The target was a stress-response A/B barrel domain-containing protein from Gammaproteobacteria.

Target sequence (residues named without a prefix): MIRHFVFVKFKDSLSDADVAEMVRLFARMADEIDEVAAFEYGPNNSTEGLTKGLEHCFNLTFATVADRDAYLPHPKHEAFKDVFVPTIADVMVFDYEVAE

Starting antibody Fv (heavy chain H: and light chain L:, each numbered sequentially): VH: QVQLVQSGAEVKKPGSSVKVSCKASGGSFSPVTISWVRQAPGQGLEYLGWILVLASVTKYNEKFKGRVTITADKSTSTAYMELSSLRSEDTAVYYCARKDFPKPGEYEGKMYWGQGTMVTVSS VL: DVVMTQSPLSLPVTLGQPASISCRSSQSIVNRDGFTKLYWFQQRPGQSPRRLIYKVSNRDSGVPDRFSGSGSGTDFTLKISRVEAEDVGVYYCMQSLNFKYTFGQGTKLEIK

Here is the predicted structure of the unmutated complex.
């Protein structure tokens, strides 16, 4: 099982409503791609001041490495990135395999 | 069915500005990309820039950066392109093009074009 | 910037014969996910452009199957298997890598 984390700083020009729409579109993209087993999102609620400005977290779960590897070049993922990438100021991606 | 209707032809003096409108009917206006493309008489297509209507995020062709401004109004489903400091070589037909976000079962959003707006710059 | 170069710029063709249009990019137009951001547009006389082909080889809705796109790396081709009268017009390739769009010069297809 693979966890795929995407930590995002949106451009300052995005309103809270714009961010909510991006979250909705991300969730829809995840739902439309069979290889995605689960989707989660949350804004930062840590008080430690260590986010490096990345205040939004998206988490995808894949059953296998093969599913994650099929997701990355998936046409629906590419179509989503066409509207998502222009809205972000910074991003960090972190993947790991879940130990049983 | 989505349709794009552009504002009418304009005749301008050098050094002035022009603002072309592109009104969409049908479909959701967000998250839509509106691109602007021009064609000088007898010449090819030239890209000016685009706007992602969601959050009004823009990208411009560097050739026109500083002279072109692209905006959108969600409430009227209308995009605008303003070109300033007009020169005679800016004489062209200006097109807007809309690309929708793909629907379920689609891998690429549908694309629609306006009818074009002739802008003539002459002294 | 990526320069798109088409050949020929003028293409006279006999009705019912095949036509082939070449497009070359000055550098690779493949994104990190392996998608080649190459598109073909048709502009009939007196009309707005329309998209024919997206991402090298995928026909847009309503585009006849006599149109096909191919290519890889920097070399791309639009083919019309049997030219019909309504195919008269100018054909453009376009690349969209990194959200920066550039067109080829256009290829004028005429019936001779």
């Amino acid at each position: 099982m693979i966890r795929h984390f995407v930590f995002v700083k949106f451009k300052d020009s995005l309103s809270d409503a714009d961010v909510a729409e991006m979250v909705r579109l991300f969730a829809r993209m995840a739902d439309e791609i069979d290889e995605v087993a689960a989707f989660e999102y949350g804004p930062n609620n840590s008080t430690e001041g260590l986010t490096k400005g990345l205040e939004h977290c998206f988490n995808l779960t894949f059953a296998t490495v093969a599913d994650r590897d099929a997701y990355l070049p998936h046409p629906k993922h590419e179509a989503f990135k066409d509207v998502f990438v222009p809205t972000i100021a910074d991003v960090m991606v972190f993947d790991y395999e879940v130990a049983e | 069915q989505v349709q794009l209707v552009q504002s009418g032809a304009e005749v301008k003096k050098p050094g002035s500005s022009v603002k072309v409108s592109c009104k969409a009917s049908g479909g959701s206006f967000s998250p839509v990309t509106i691109s602007w493309v021009r064609q000088a008489p007898g010449q090819g297509l030239e890209y000016l820039g685009w706007i992602l209507v969601l959050a009004s995020v823009t990208k411009y062709n560097e050739k026109f950066k500083g002279r072109v401004t692209i905006t959108a109004d969600k409430s009227t489903s209308t995009a605008y392109m303003e070109l300033s400091s007009l020169r005679s070589e800016d004489t062209a037909v200006y097109y807007c093009a809309r690309k929708d976000f793909p629907k379920p079962g689609e891998y690429e959003g549908k694309m629609y074009w306006g009818q074009g707006t002739m802008v003539t710059v002459s002294s | 910037d990526v320069v798109m170069t088409q050949s020929p710029l003028s293409l006279p063709v006999t009705l019912g014969q095949p036509a082939s249009i070449s497009c070359r990019s000055s550098q690779s137009i493949v994104n990190r996910d392996g998608f080649t951001k190459l598109y073909w547009f048709q502009q009939r006389p007196g009309q707005s452009p329309r998209r024919l082909i997206y991402k090298v080889s995928n026909r847009d809705s309503g585009v006849p199957d006599r149109f096909s796109g191919s290519g890889s790396g920097t070399d791309f081709t639009l083919k019309i298997s049997r030219v019909e009268a309504e195919d008269v017009g100018v054909y453009y390739c376009m690349q969209s890598l990194n959200f920066k769009y550039t067109f080829g010069q256009g290829t004028k297809l005429e019936i001779k």

All structures and binding effects described here were predicted by a model, not measured in experiments.

## Design 1: H:A55E and L:F35M

H:A55 in CDR-H2 rested against target residues L14 and D18, while L:F35 in CDR-L1 covered P73, P75 and E78. With both swapped, the modelled interface deteriorated relative to the start.

The glutamate lay against M22 and T87 instead, and the methionine kept only E78. An acid near D18 and the loss of ring packing were both plausible costs, but the pairing could not separate them.

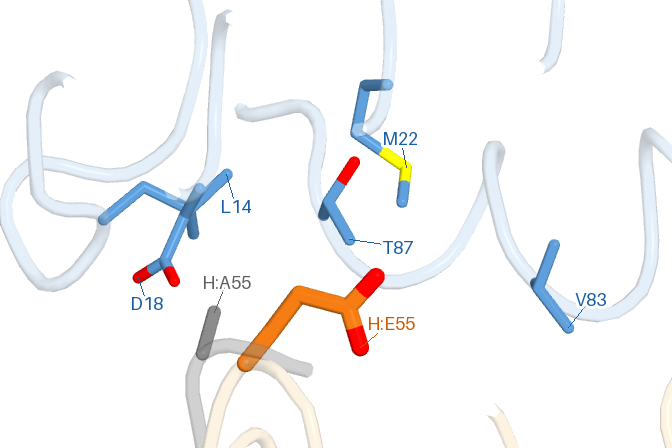
H:A55E with target L14, D18, M22 and T87, showing the old side chain in gray, the new one in orange and target residues in blue. Only one of the repeated predictions is pictured each time, with dashes for its possible hydrogen bonds; the text counts only contacts that most of the models share.

## Design 2: H:L52V and L:D33R

H:L52 in CDR-H2 packed against V83. L:D33 in CDR-L1 formed a salt bridge with K81, close to the like charge of E78. Computed binding went down sharply after these swaps.

The complex could not be modelled reliably, so there were no new contacts to interpret. Valine may have been too short to reach V83, or arginine may have been repelled by K81.

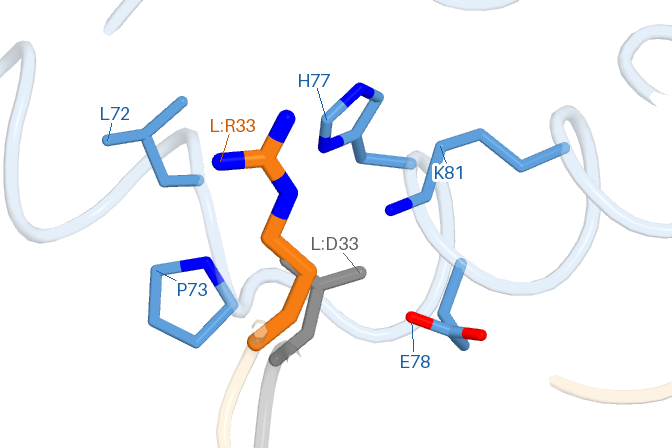
L:D33R with target L72, P73, H77, E78 and K81.

## Design 3: L:K37M

This swap removed the charge of a CDR-L1 lysine that bridged to E78 and D82. Predicted binding was essentially unchanged, and the start remained the running best.

Methionine only grazed E78. The salt bridges may have earned little more than the cost of pulling their charges out of water.

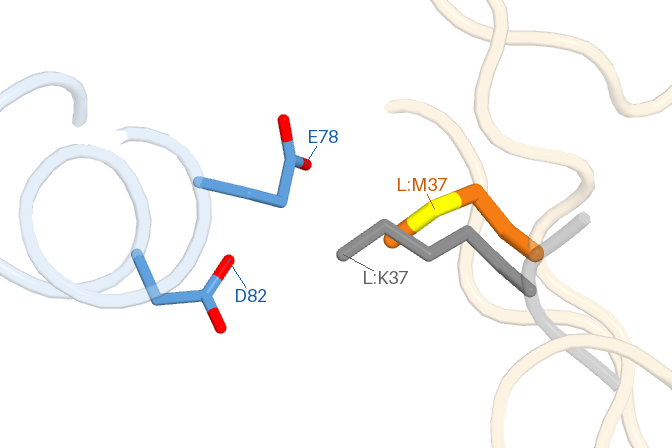
L:K37M with target E78 and D82.

## Design 4: H:A55V and H:P102R

H:A55, against L14 and D18, became valine. H:P102 in CDR-H3, which touched A79 and hydrogen-bonded to R28 through its backbone, became arginine. The design was predicted to bind far worse.

No dependable pose emerged. A branched side chain may have crowded H:55, or losing proline may have loosened CDR-H3.

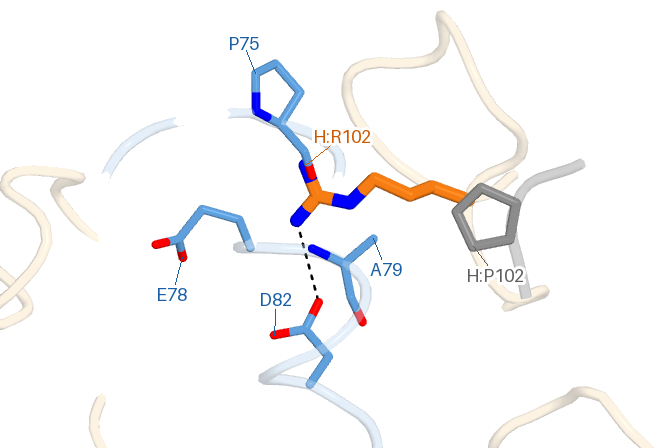
H:P102R with target P75, E78, A79 and D82.

## Design 5: H:A55G

Here H:A55 lost the methyl group that sat by L14 and D18. The modelled interface improved greatly, making this the running best.

The glycine backbone hydrogen-bonded to S13, and neighboring H:L54 gained packing against D18. Removing the side chain probably let CDR-H2 settle closer, or adopt a backbone shape that other residues disfavor.

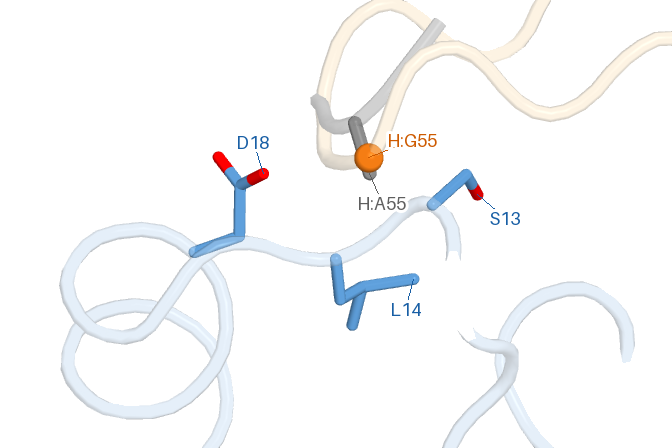
H:A55G with target S13, L14 and D18.

## Design 6: H:E106L

H:E106 in CDR-H3 made a backbone hydrogen bond to K76. Swapping in leucine left computed binding about level, and the glutamate stayed.

Leucine found no lasting partner and H:P102 lost A79, while H:V57 picked up K11. The bond to K76 appeared dispensable.

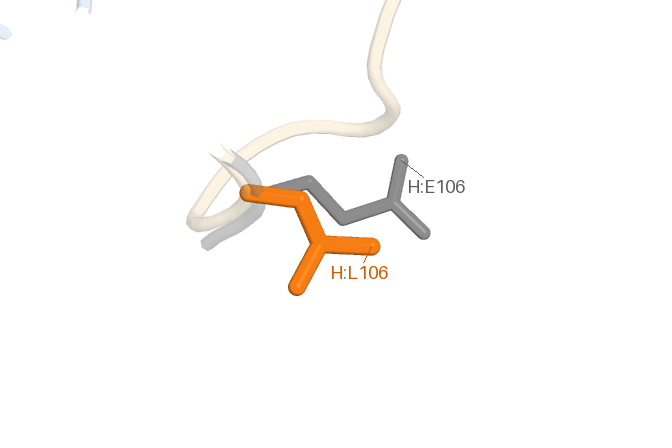
H:E106L, with no target residue near enough to draw.

## Design 7: H:P31V and H:P104R

H:P31 in CDR-H1 lay against L25, whereas H:P104 in CDR-H3 only brushed R28 and E32. Replacing both prolines was predicted to boost binding, and both swaps joined the running best.

Valine contacted E21, L25 and V83. Arginine lay along R28 and E32 and formed salt bridges with D31 and E32, which presumably offset the nearby positive charge of R28. The broader packing, the charge pairing or both could have supplied the gain.

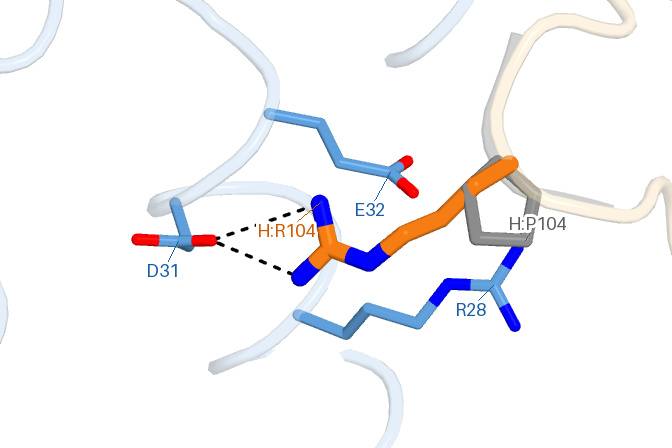
H:P104R with target R28, D31 and E32.

## Design 8: H:G55W and L:F99R

H:G55 held the backbone bond to S13, and L:F99 in CDR-L3 rested on D82, V85 and P86. With tryptophan and arginine in their places, the modelled interface deteriorated severely.

Tryptophan spread over L14, D18, E21, M22 and T87, while arginine paired with D82 and bonded to the K81 backbone. However, the S13 bond disappeared, and H:V31 lost E21, L25 and V83. The bulky ring may have wedged the heavy chain away despite its own contacts, though the arginine could also have contributed.

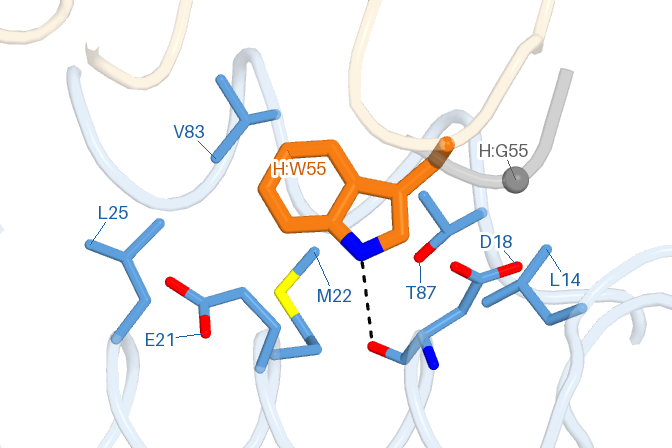
H:G55W with target L14, D18, E21, M22 and T87.

## Design 9: H:F101Y and L:D33L

H:F101 in CDR-H3 nestled among L25, R28, F80 and V83, and L:D33 paired with K81 near E78. Together the swaps made no real difference to predicted binding, so the running best stood.

Tyrosine kept the same neighbors. Leucine traded the salt bridge for packing on E78, which also gained a bridge to L:K55. Relief of repulsion may have balanced the lost attraction.

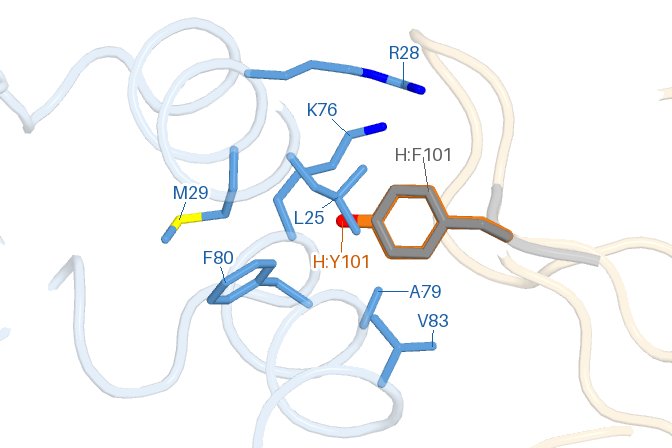
H:F101Y with target L25, R28, F80 and V83.

## Design 10: H:S30Y and H:F101Y

H:S30 in CDR-H1 had no stable contact with the target. It became tyrosine, as did H:F101 in its patch of L25, R28, F80 and V83. Computed binding went up, and the pair was carried into the running best.

H:Y30 hydrogen-bonded to D18 and leaned on E21, while H:Y101 kept the existing packing. H:L54 regained M22, and framework residue H:K74 lost its bridge to D18. The longer reach at H:30 seemed the likelier cause given design 9, but neither swap was tested alone.

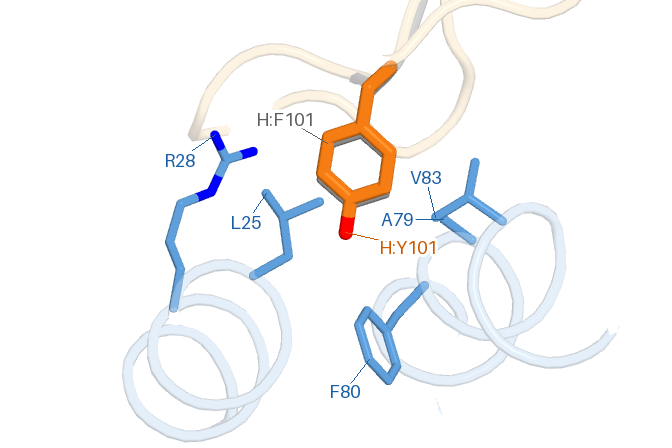
H:F101Y with target L25, R28, A79, F80 and V83.

## Design 11: L:D33Y

The aspartate beside E78 and K81 was next replaced by tyrosine alone. The design was predicted to bind about as well as the running best and was not kept.

The ring lay against L72 and P73, apparently an even exchange for the aspartate's mix of attraction and repulsion.

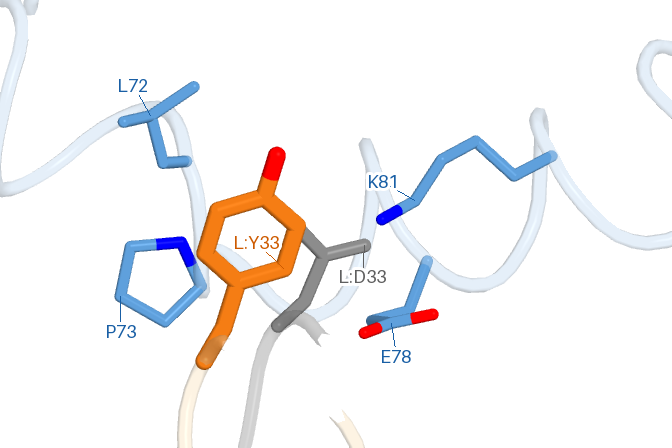
L:D33Y with target L72, P73, E78 and K81.

## Design 12: L:F35I and L:F99Y

L:F35 now spanned P73, H74, P75 and E78, and L:F99 covered D82, V85 and P86. Computed binding held steady with both swapped, and neither change was retained.

Isoleucine reached only P73 and E78. Tyrosine preserved the ring packing and added a hydrogen bond to the K81 backbone. Either both effects were small or they cancelled.

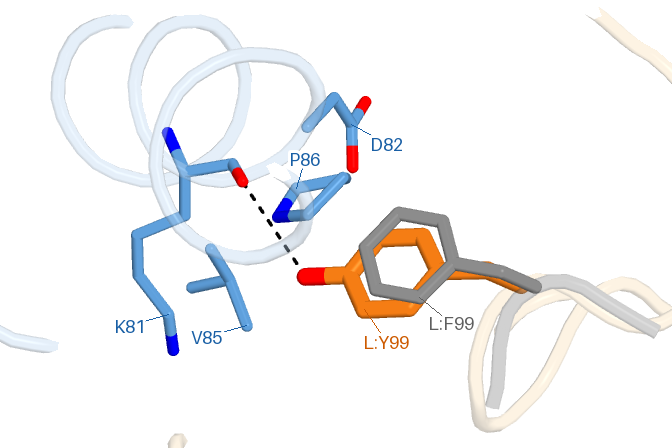
L:F99Y with target K81, D82, V85 and P86.

## Design 13: L:F99P

Proline replaced the CDR-L3 ring that lay on D82, V85 and P86. The modelled interface was neither better nor worse, so phenylalanine stayed.

Proline made no persistent contact, while H:P102 picked up A79. The ring therefore seemed to contribute less than its packing suggested.

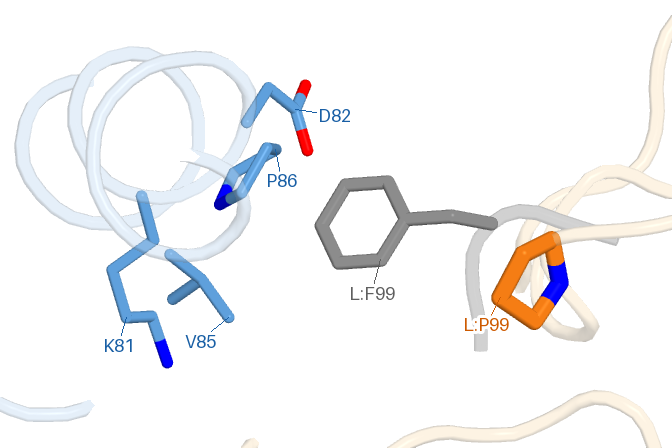
L:F99P with target K81, D82, V85 and P86.

## Design 14: H:S56I

H:S56 in CDR-H2 only skimmed S13. Isoleucine had little effect on predicted binding and was not adopted.

It too scarcely reached S13, and farther away H:R104 lost its bridge to E32. Unlike its neighbor H:55, this position seemed to have room for a side chain but little to grip.

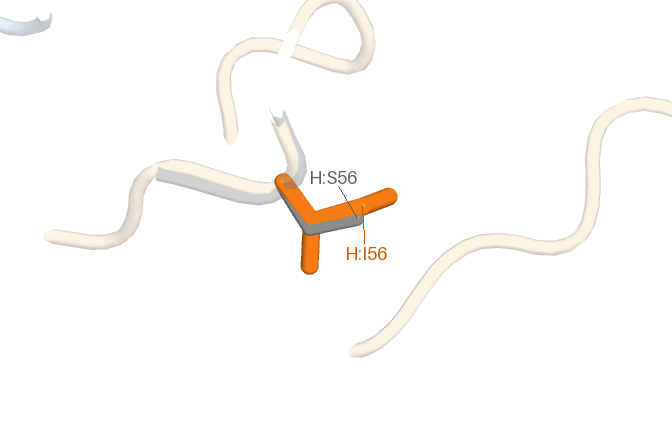
H:S56I, with no target residue within drawing range.

## Design 15: H:V31N

H:V31 packed against E21 and L25 in the running best. The swap to asparagine was predicted to diminish binding.

The amide hydrogen-bonded to E21 but no longer touched L25, which both proline and valine had reached. A polar bond competing with water probably could not repay that lost hydrophobic contact.

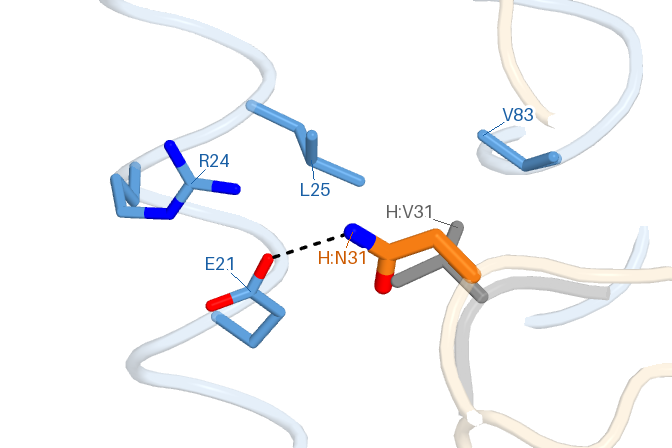
H:V31N with target E21, R24, L25 and V83.

## Design 16: H:Y107A and L:D33W

H:Y107 in CDR-H3 lay over P75 and K76, and L:D33 bridged to K81. Shrinking the first and enlarging the second left computed binding much the same, so the running best was unchanged.

Alanine retained P75, and tryptophan packed against L72 and K81. H:E106 lost its backbone bond to K76 as H:G105 gained one to E32, so gains may have offset losses.

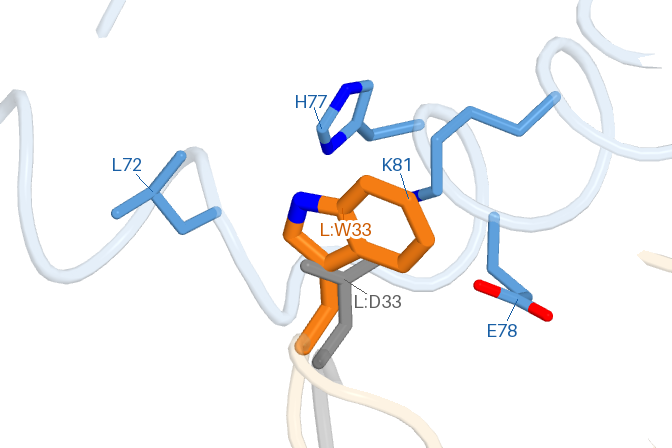
L:D33W with target L72, H77, E78 and K81.

## Design 17: L:N31D

L:N31 in CDR-L1 hydrogen-bonded to E78. With aspartate there, predicted binding hardly moved, and the swap was dropped.

The new acid had no regular partner, but L:K55 formed a salt bridge with E78. Other light-chain residues seemed able to satisfy that glutamate.

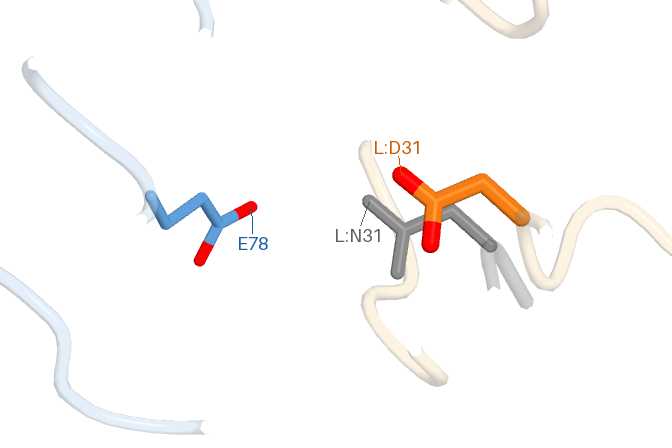
L:N31D with target E78.

## Design 18: H:Y30R and H:G55K

H:Y30 bonded to D18 and leaned on E21, while the H:G55 backbone bonded to S13. When both became positively charged residues, computed binding went down steeply.

Arginine paired with E21 but sat near the like charge of R24. Lysine touched D18 without a salt bridge, the S13 bond was gone, and H:L54 lost D18. Crowding at H:55 would fit the earlier designs, although losing the tyrosine may also have mattered.

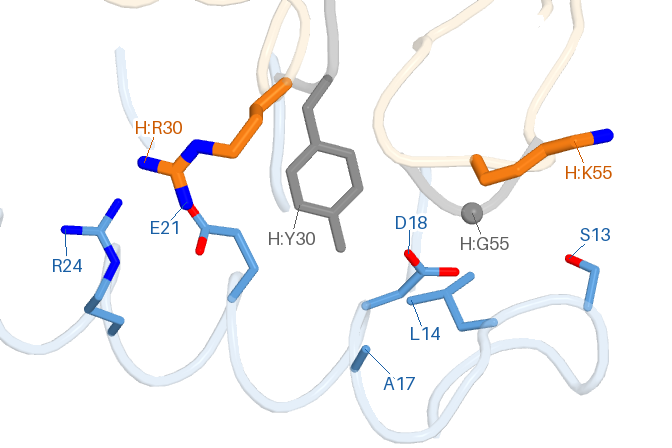
H:G55K and H:Y30R with target S13, L14, D18, E21 and R24.

## The overall best and what the predictions favored

Design 10 finished as the overall best, carrying H:S30Y, H:P31V, H:A55G, H:F101Y and H:P104R with an unchanged light chain. It was predicted to bind far better than the start, and its interface was modelled with confidence.

Final sequence: VH: QVQLVQSGAEVKKPGSSVKVSCKASGGSFYVVTISWVRQAPGQGLEYLGWILVLGSVTKYNEKFKGRVTITADKSTSTAYMELSSLRSEDTAVYYCARKDYPKRGEYEGKMYWGQGTMVTVSS VL: DVVMTQSPLSLPVTLGQPASISCRSSQSIVNRDGFTKLYWFQQRPGQSPRRLIYKVSNRDSGVPDRFSGSGSGTDFTLKISRVEAEDVGVYYCMQSLNFKYTFGQGTKLEIK

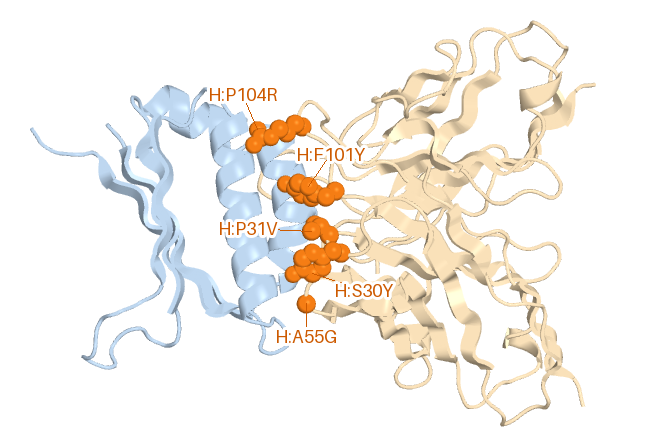
The final complex, with the target in pale blue, the binder in pale orange and side chains that differ from the start as orange spheres.

The predictions favored a close heavy-chain fit against the target from S13 to E32. The clearest preference was glycine at H:55, bonding to S13 and letting H:L54 pack along the adjacent helix. H:31 did better with nonpolar valine against L25 than with asparagine. Tyrosine at H:30 reaching D18 and arginine at H:104 facing D31 and E32 were also favored, though each arrived with another swap. Either phenylalanine or tyrosine at H:101 filled the patch formed by L25, R28, F80 and V83.

The light-chain contacts around E78, K81 and D82 were more forgiving: single swaps at L:31, L:33, L:37 and L:99 neither raised nor lowered computed binding appreciably. The predictions argued mainly against any side chain at H:55, even one that made new contacts, and against trading the L25 packing at H:31 for a polar bond. H:L52V, L:D33R and H:P102R also warranted caution, since each appeared only in a pair that lost a reliable pose.